# Fitting a minibinder to an iron-molybdenum cofactor biosynthesis protein

How does a binder grip a surface that offers so few large hydrophobic side chains? This site on a bacterial dinitrogenase iron-molybdenum cofactor biosynthesis protein combines a glycine-rich stretch with helices carrying many polar residues. Covering polar groups strips away their water, a cost that new interactions must repay.

Target sequence: MSIMKVAISVTKAGNDATLEMRFGRCPYFAVYDSDTQAYEWFENSGIKAASGAGTGASQALLDRGVEVVISGQFGPKAAQILNSAKVKMLLAPADLPLAETIAKWQAGNLKEYAIQRY

The starting binder, 68 residues with three helices: ESARVRELHQRFMDLLAKLEDAGPGSDERFARLAPFYIKFLNARKRFGPSGPWLEDAEEMLEEEEAAQ

Modelled complex:
């Protein structure tokens, strides 16, 4: 039995947040704990970073033990970090309310981000 | 967390950030470095703030930094 923590890129802190398109430069992350069904929100310091926004966002989620990330899109380099850490990356439409995003995830109704191959 | 661990972590972050924002020629270097960073994070969690793993991490960083 394991606790699953799911991060979602969101427009603001709070239950009325909506899905943000960008992973590395989203203003906030919501972290949903599937065991307690509770959210925590934190400000993404990467939004103001001069460089490495995706790297910084990835580090912040890894420090929190996140196993799944939901965003509107991922940059390919941030995706490489998350993939190396075995974090699942899922896509959701921008502006989808937070509660609906989690419901779609729970129903298995979100597409996986496809890692680019060269 | 020791000062050396913090310094090494910052060096990984600085190099990844530089390569993230570099042009397309950096993609392969970023792809090689990302798993090393994850290995460093796992070792930090597993072995704590000191030990021979720090020298291994520093050697990897120096090799990638020198490849600049």
């Amino acid at each position: 039995m394991s606790i699953m923590k799911v991060a979602i890129s969101v427009t603001k802190a709070g239950n009325d947040a909506t899905l943000e398109m960008r992973f590395g430069r989203c203003p906030y992350f919501a972290v949903y704990d599937s065991d307690t069904q509770a959210y925590e929100w934190f400000e993404n310091s990467g939004i103001k970073a001069a460089s490495g926004a995706g790297t910084g966002a990835s580090q912040a989620l890894l420090d929190r033990g996140v196993e799944v990330v939901i965003s509107g899109q991922f940059g390919p380099k941030a995706a490489q970090i998350l993939n190396s850490a075995k974090v699942k990356m899922l896509l959701a439409p921008a502006d989808l309310p937070l509660a609906e995003t989690i419901a779609k995830w729970q129903a298995g109704n979100l597409k996986e981000y496809a890692i680019q191959r060269y | 967390e020791s000062a050396r661990v913090r310094e090494l972590h910052q060096r990984f972050m600085d190099l990844l950030a530089k390569l993230e924002d570099a042009g397309p020629g950096s993609d392969e270097r970023f792809a090689r470095l990302a798993p090393f960073y994850i290995k460093f994070l796992n070792a930090r969690k597993r072995f704590g703030p000191s030990g021979p793993w720090l020298e291994d991490a520093e050697e990897m960083l120096e090799e990638e930094e020198a490849a600049q």

All structures here were predicted, and every outcome was computed from those models rather than measured. Each variant was built on the reference, meaning the best design so far, and compared with it. Target residues are marked as such, and all others belong to the binder.

## Helix 2 and the target's K77–A85 stretch

P35E, in helix 2, ranked better than the starting design and became the reference. Both proline and glutamate only grazed target S84, and R44 lost its salt bridge to target D63, so the contacts did not explain the gain. Removing a proline may have steadied the helix.

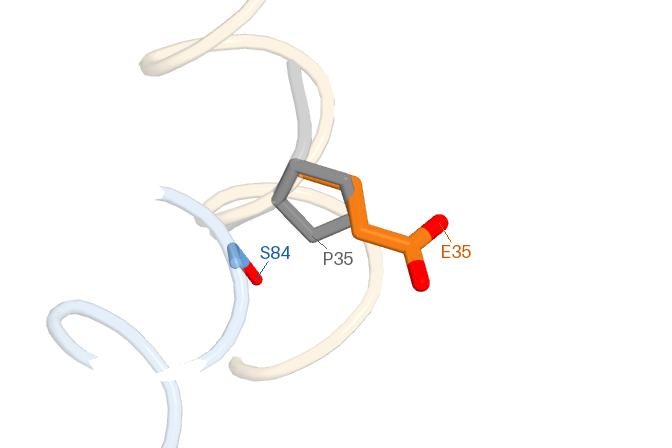
P35E beside target S84, with the old side chain gray, the new one orange and target residues blue. Dashes in these pictures mark polar contacts in a single prediction; only those that persist from model to model count as bonds in the text.

F30W came out far behind in the prediction. The phenylalanine had rested against target K77, Q80 and I81, whereas the tryptophan variant could not be placed reliably. The larger ring probably did not fit that space.

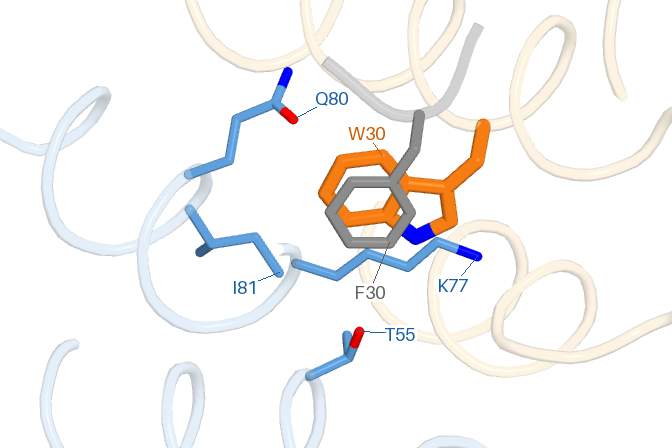
F30W with target T55, K77, Q80 and I81.

Predicted binding was sharply reduced by E20K/F30Y/E35S/L41Y, which gave no trustworthy complex. E20, in helix 1, had hydrogen-bonded to the backbone of target G54 and T55. A carboxylate can accept bonds from backbone NH groups and lysine cannot, making that swap a suspect, though the others could also have contributed.

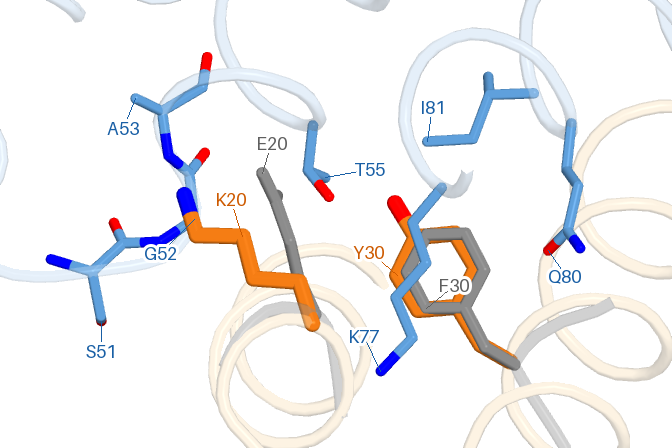
E20K and F30Y laid onto the earlier pose, near target G52, T55, K77 and I81.

I38V left predicted binding about unchanged and was not kept. Valine sat against target S84 and A85 just as isoleucine had, suggesting that the extra carbon added little against these small residues.

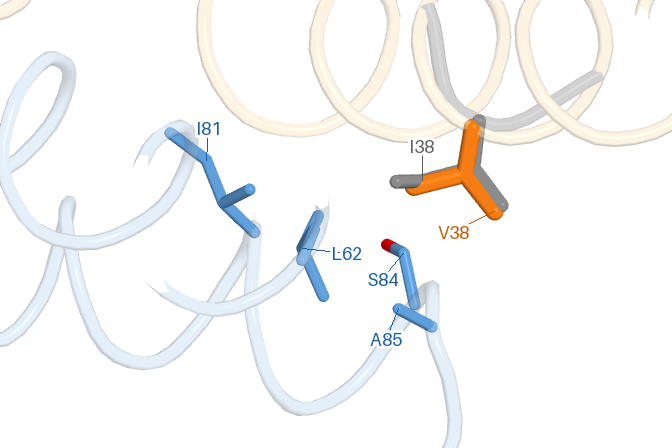
I38V with target L62, I81, S84 and A85.

## The helices facing target Q59, K77 and Y118

M13I/D27N/R29Q/F30A was computed to be unfavorable. In helix 1, I13 preserved methionine's contacts with target T55 and Q59, while position 29 stayed off the interface. Neutral N27 hydrogen-bonded to target Y118 but gave up aspartate's salt bridge to target K77, and A30 retained only the contact with that lysine. Losing the charge pair was a plausible cost, but it was not tested alone.

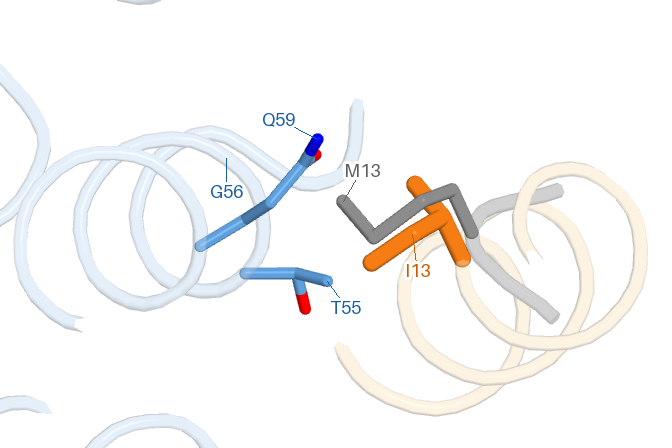
M13I with target T55, G56 and Q59.

M13L/R29Q/D56E/M60L ranked level with the reference, which stayed in place. Leucine still touched target Q59 but no longer reached target T55, and H9 lost its contact with target Q59. The other swaps, in helices 2 and 3, had no lasting contact with the target. The lost packing appeared dispensable here.

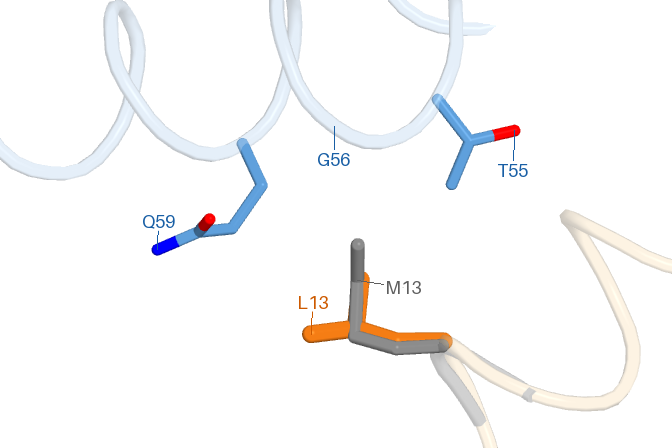
M13L with target T55, G56 and Q59.

With D27W/A31H/L41Y, predicted binding hardly moved, so these helix 2 swaps were dropped. W27 traded the salt bridge for packing across target P76, K77, Q80 and Y118. Position 31 went from touching target Y118 to hydrogen-bonding with target Q80, and Y41 hydrogen-bonded to target L62 and D63 where leucine had scarcely reached. The new interactions may only have offset the lost charge pair and the cost of shedding water.

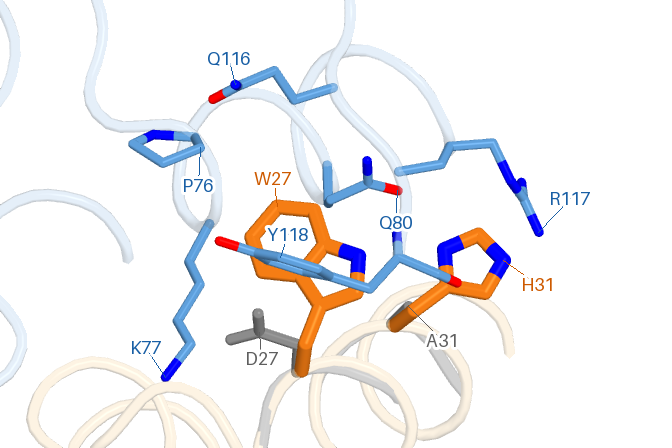
D27W and A31H with target P76, K77, Q80 and Y118.

H9K/M13L/I38V/R44V came out ahead in the prediction and became the reference. K9 only brushed target Q59 and D63, where histidine had packed against the glutamine, and V44 lost arginine's faint contact with target D63. L13 and V38 made the same contacts as in their earlier variants. Elsewhere, Y37 gained packing and a hydrogen bond with target Q59, and A31 reached target Q80. Helix 2 may have settled more snugly, though no single swap could be credited.

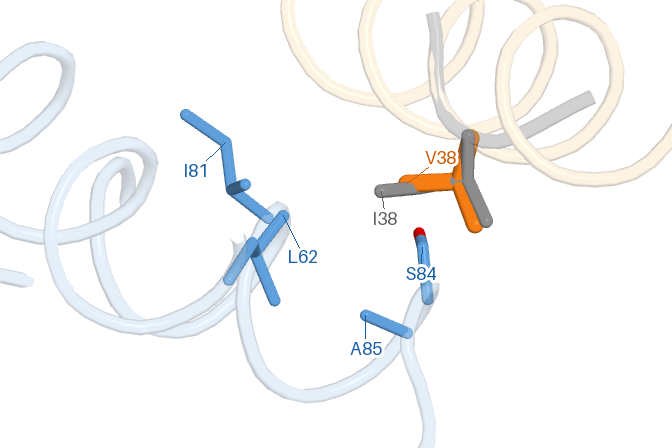
I38V beside target L62, I81, S84 and A85.

## The end of helix 1 and the start of helix 2

E20W/F30V/E35L/L41Y ranked far worse, leaving the binder's position uncertain. Positions 35 and 41 had been marginal to the interface. The likelier causes were removing the E20 carboxylate from the target's backbone and replacing the F30 ring beside target K77, Q80 and I81.

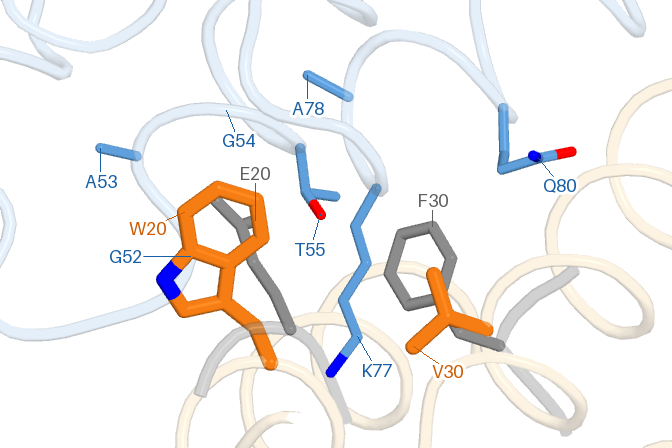
E20W and F30V laid onto the earlier pose, near target G52, G54, T55, K77 and Q80.

On its own, F30I was computed to be strongly unfavorable, with no dependable bound model. Hydrophobicity alone was apparently not enough beside target K77, Q80 and I81. Isoleucine branches close to the backbone and may have crowded a spot that accommodated a flat ring.

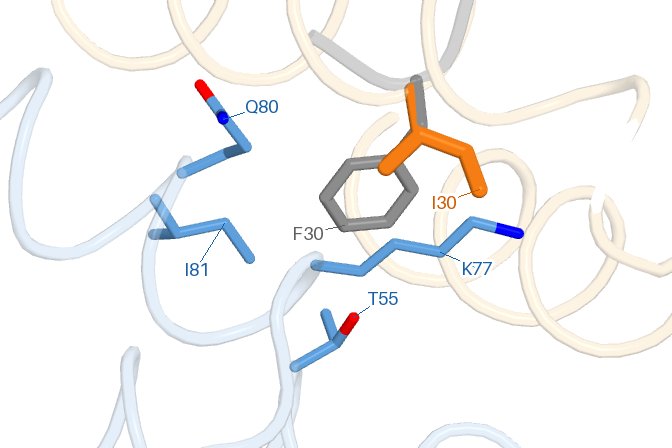
F30I laid onto the earlier pose, with target T55, K77, Q80 and I81.

Predicted binding improved with E1S/F30A/M60Q, and all three swaps were carried forward. Positions 1 and 60 lay off the interface before and after. Of the ring's partners, alanine kept only target K77, but K9, D27 and A34 gained packing against target Q59, K77 and Q80, respectively. Meanwhile, L16 let go of target T55, and E20 of target K77.

A small, helix-friendly residue may have let the surfaces resettle. F30A had also appeared in a losing variant that lacked the D27 salt bridge, so the accompanying swaps seemed to matter.

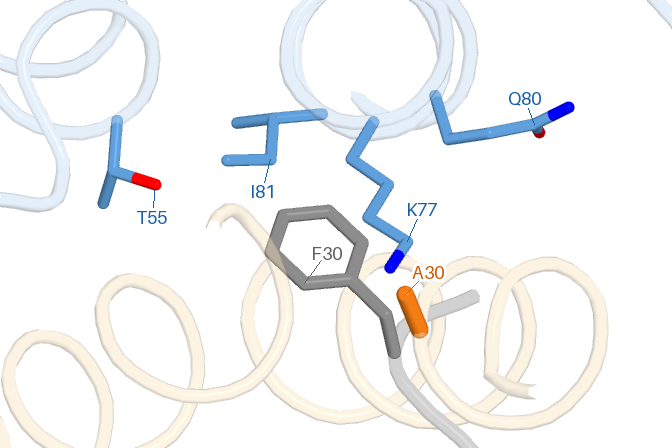
F30A with target T55, K77, Q80 and I81.

A17L/E20P/D21E/E28D fell far behind in the prediction, and the binder shifted on the target. L17 packed against target G52 and T55, which alanine had only skimmed. However, P20 and E21 lost their predecessors' hydrogen bonds to the backbone of target G52, G54 and T55, and D28 lost contact with target Y118. Proline, which lacks a carboxylate and disrupts helices, probably helped dislodge this end of helix 1.

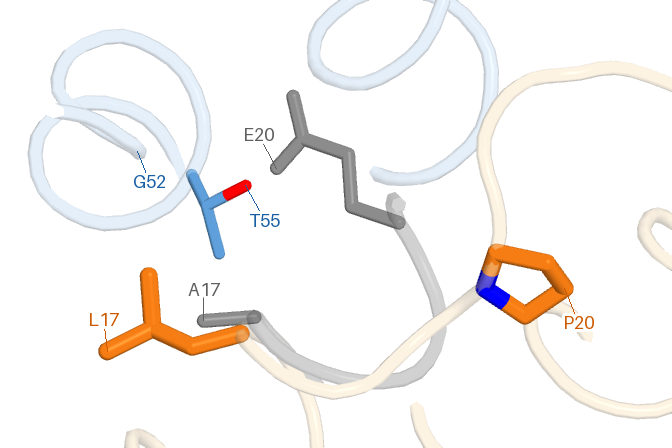
E20P and A17L near target G52 and T55, with the old binder laid onto the new pose.

## The middle of the interface and its rim

L16Y/S26R/A34Q greatly reduced predicted binding and yielded no credible pose. L16 and A34 had both leaned on target I81, while S26, in the loop, had hydrogen-bonded to target K77. Larger side chains may have overfilled this region, and arginine would have brought positive charge close to the lysine.

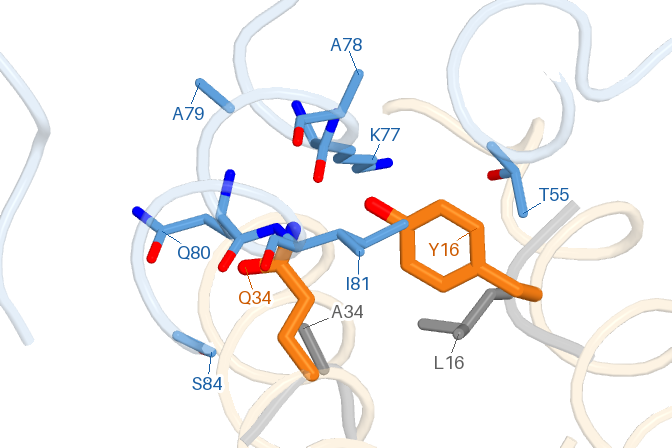
A34Q and L16Y laid onto the earlier pose, near target T55, K77, Q80 and I81.

L13K/D21R/A30N/V38I ranked much worse, and its placement was unresolved. Isoleucine at 38 had been tolerated before, which pointed toward the other swaps. They put a charge where leucine had met target Q59, removed aspartate's hydrogen bond to the backbone of target G52, and added a polar group beside target K77.

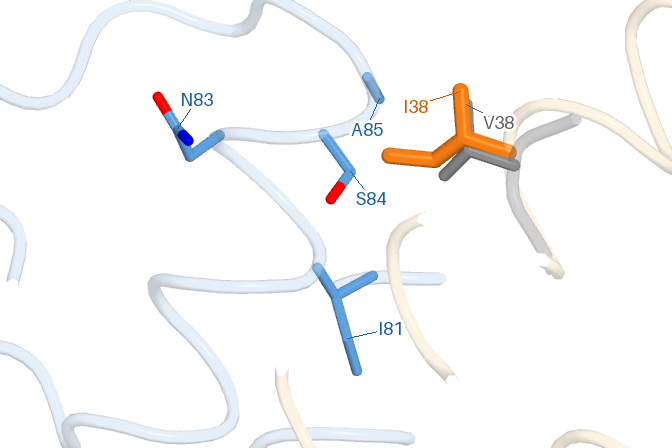
V38I laid onto the earlier pose, with target I81, N83, S84 and A85.

E35R was computed to be roughly neutral and was not adopted. Like glutamate, arginine only grazed target S84, adding a light touch on target Y118, while D27 moved its packing from target K77 to target Y118. This indifference to charge reversal fitted the idea that P35E had helped by removing proline.

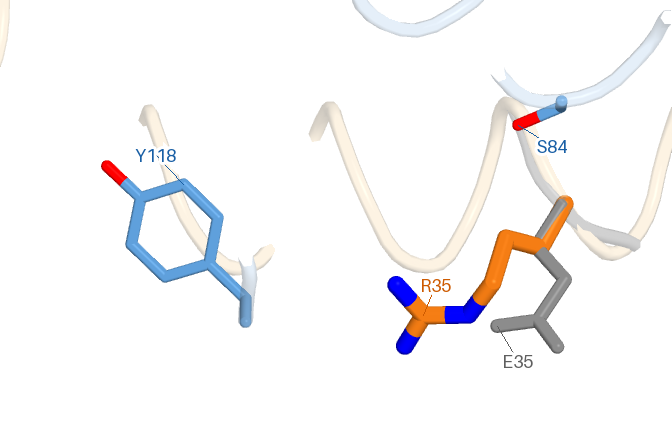
E35R with target S84 and Y118.

For K9R/E20Y/L41N, predicted binding dropped steeply and no reliable complex emerged. Arginine kept the charge that K9 had paired with target D63, and L41 had been peripheral. Suspicion therefore fell mainly on tyrosine, a poor substitute for a carboxylate against the backbone of target G54 and T55.

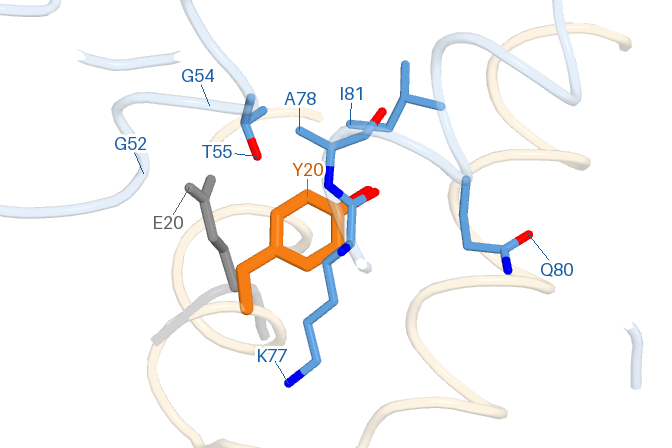
E20Y laid onto the earlier pose, near target G52, G54, T55 and K77.

L13M/L19A/E28R was computed to be highly unfavorable, with no convincing bound arrangement. Methionine at 13 had been tolerated beside target Q59 earlier. L19 had bonded to target K77 through its backbone, which alanine could also do, so the lost side chain may instead have supported the binder's fold. Reversing the charge of E28, which had touched target Y118, was another possible cause.

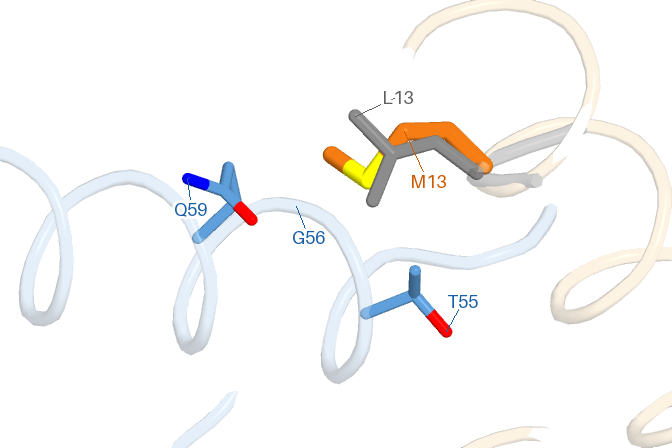
L13M laid onto the earlier pose, with target T55, G56 and Q59.

D21N/A34L/Y37F came out far behind in the prediction and could not be positioned with confidence. The swaps removed a charge beside the backbone of target G52, added bulk against target Q80 and I81, and deleted the hydroxyl available to bond with target Q59. Any of these could have been responsible.

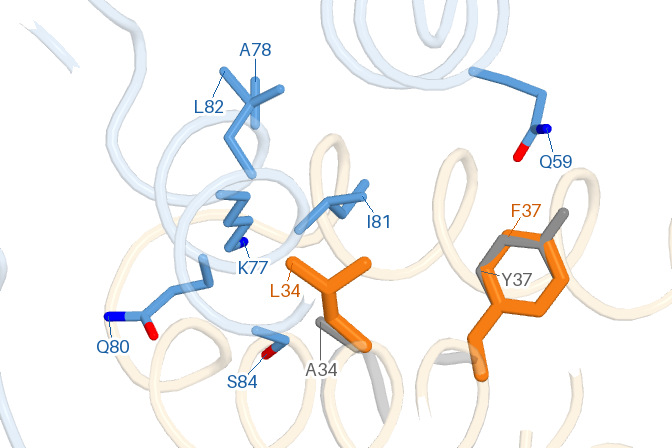
A34L and Y37F laid onto the earlier pose, near target Q59, Q80, I81 and S84.

## The whole interface

The best design combined P35E, H9K/M13L/I38V/R44V and E1S/F30A/M60Q, and it ranked far better than the start, with a confidently predicted interface.

Final sequence: SSARVRELKQRFLDLLAKLEDAGPGSDERAARLAEFYVKFLNAVKRFGPSGPWLEDAEEQLEEEEAAQ

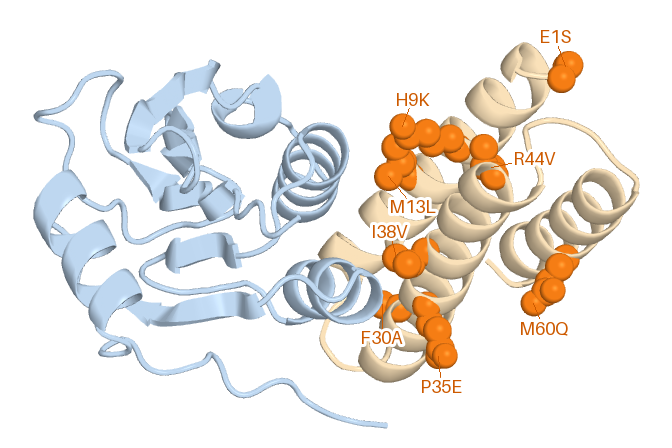
The final complex, with the target pale blue, the binder pale orange and side chains that differ from the start as orange spheres.

The predictions favored a binder with carboxylates at 20 and 21, facing the backbone of target G52, G54 and T55. Every variant that altered either ranked far worse, although each carried other swaps too. Around target K77, the favored arrangement used the backbones of L19 and G23, a small hydrogen-bonding residue at 26 and an acid at 27, though tryptophan at 27 was tolerated in one combination.

Along the target's helices, the predictions favored modest nonpolar side chains: L16 and A34 against target I81, A30 against target K77, and valine or isoleucine at 38 against target S84 and A85. L13 and Y37 met target Q59, K9 paired with target D63, and E28 and A31 touched target Y118. Position 35 accepted either charge.

The clearest things to avoid were tryptophan or isoleucine at 30 and proline at 35, each isolated by a single swap. Combined swaps also argued, less directly, against extra bulk at 16 and 34 and against positive charge at 20, 21, 26 or 28.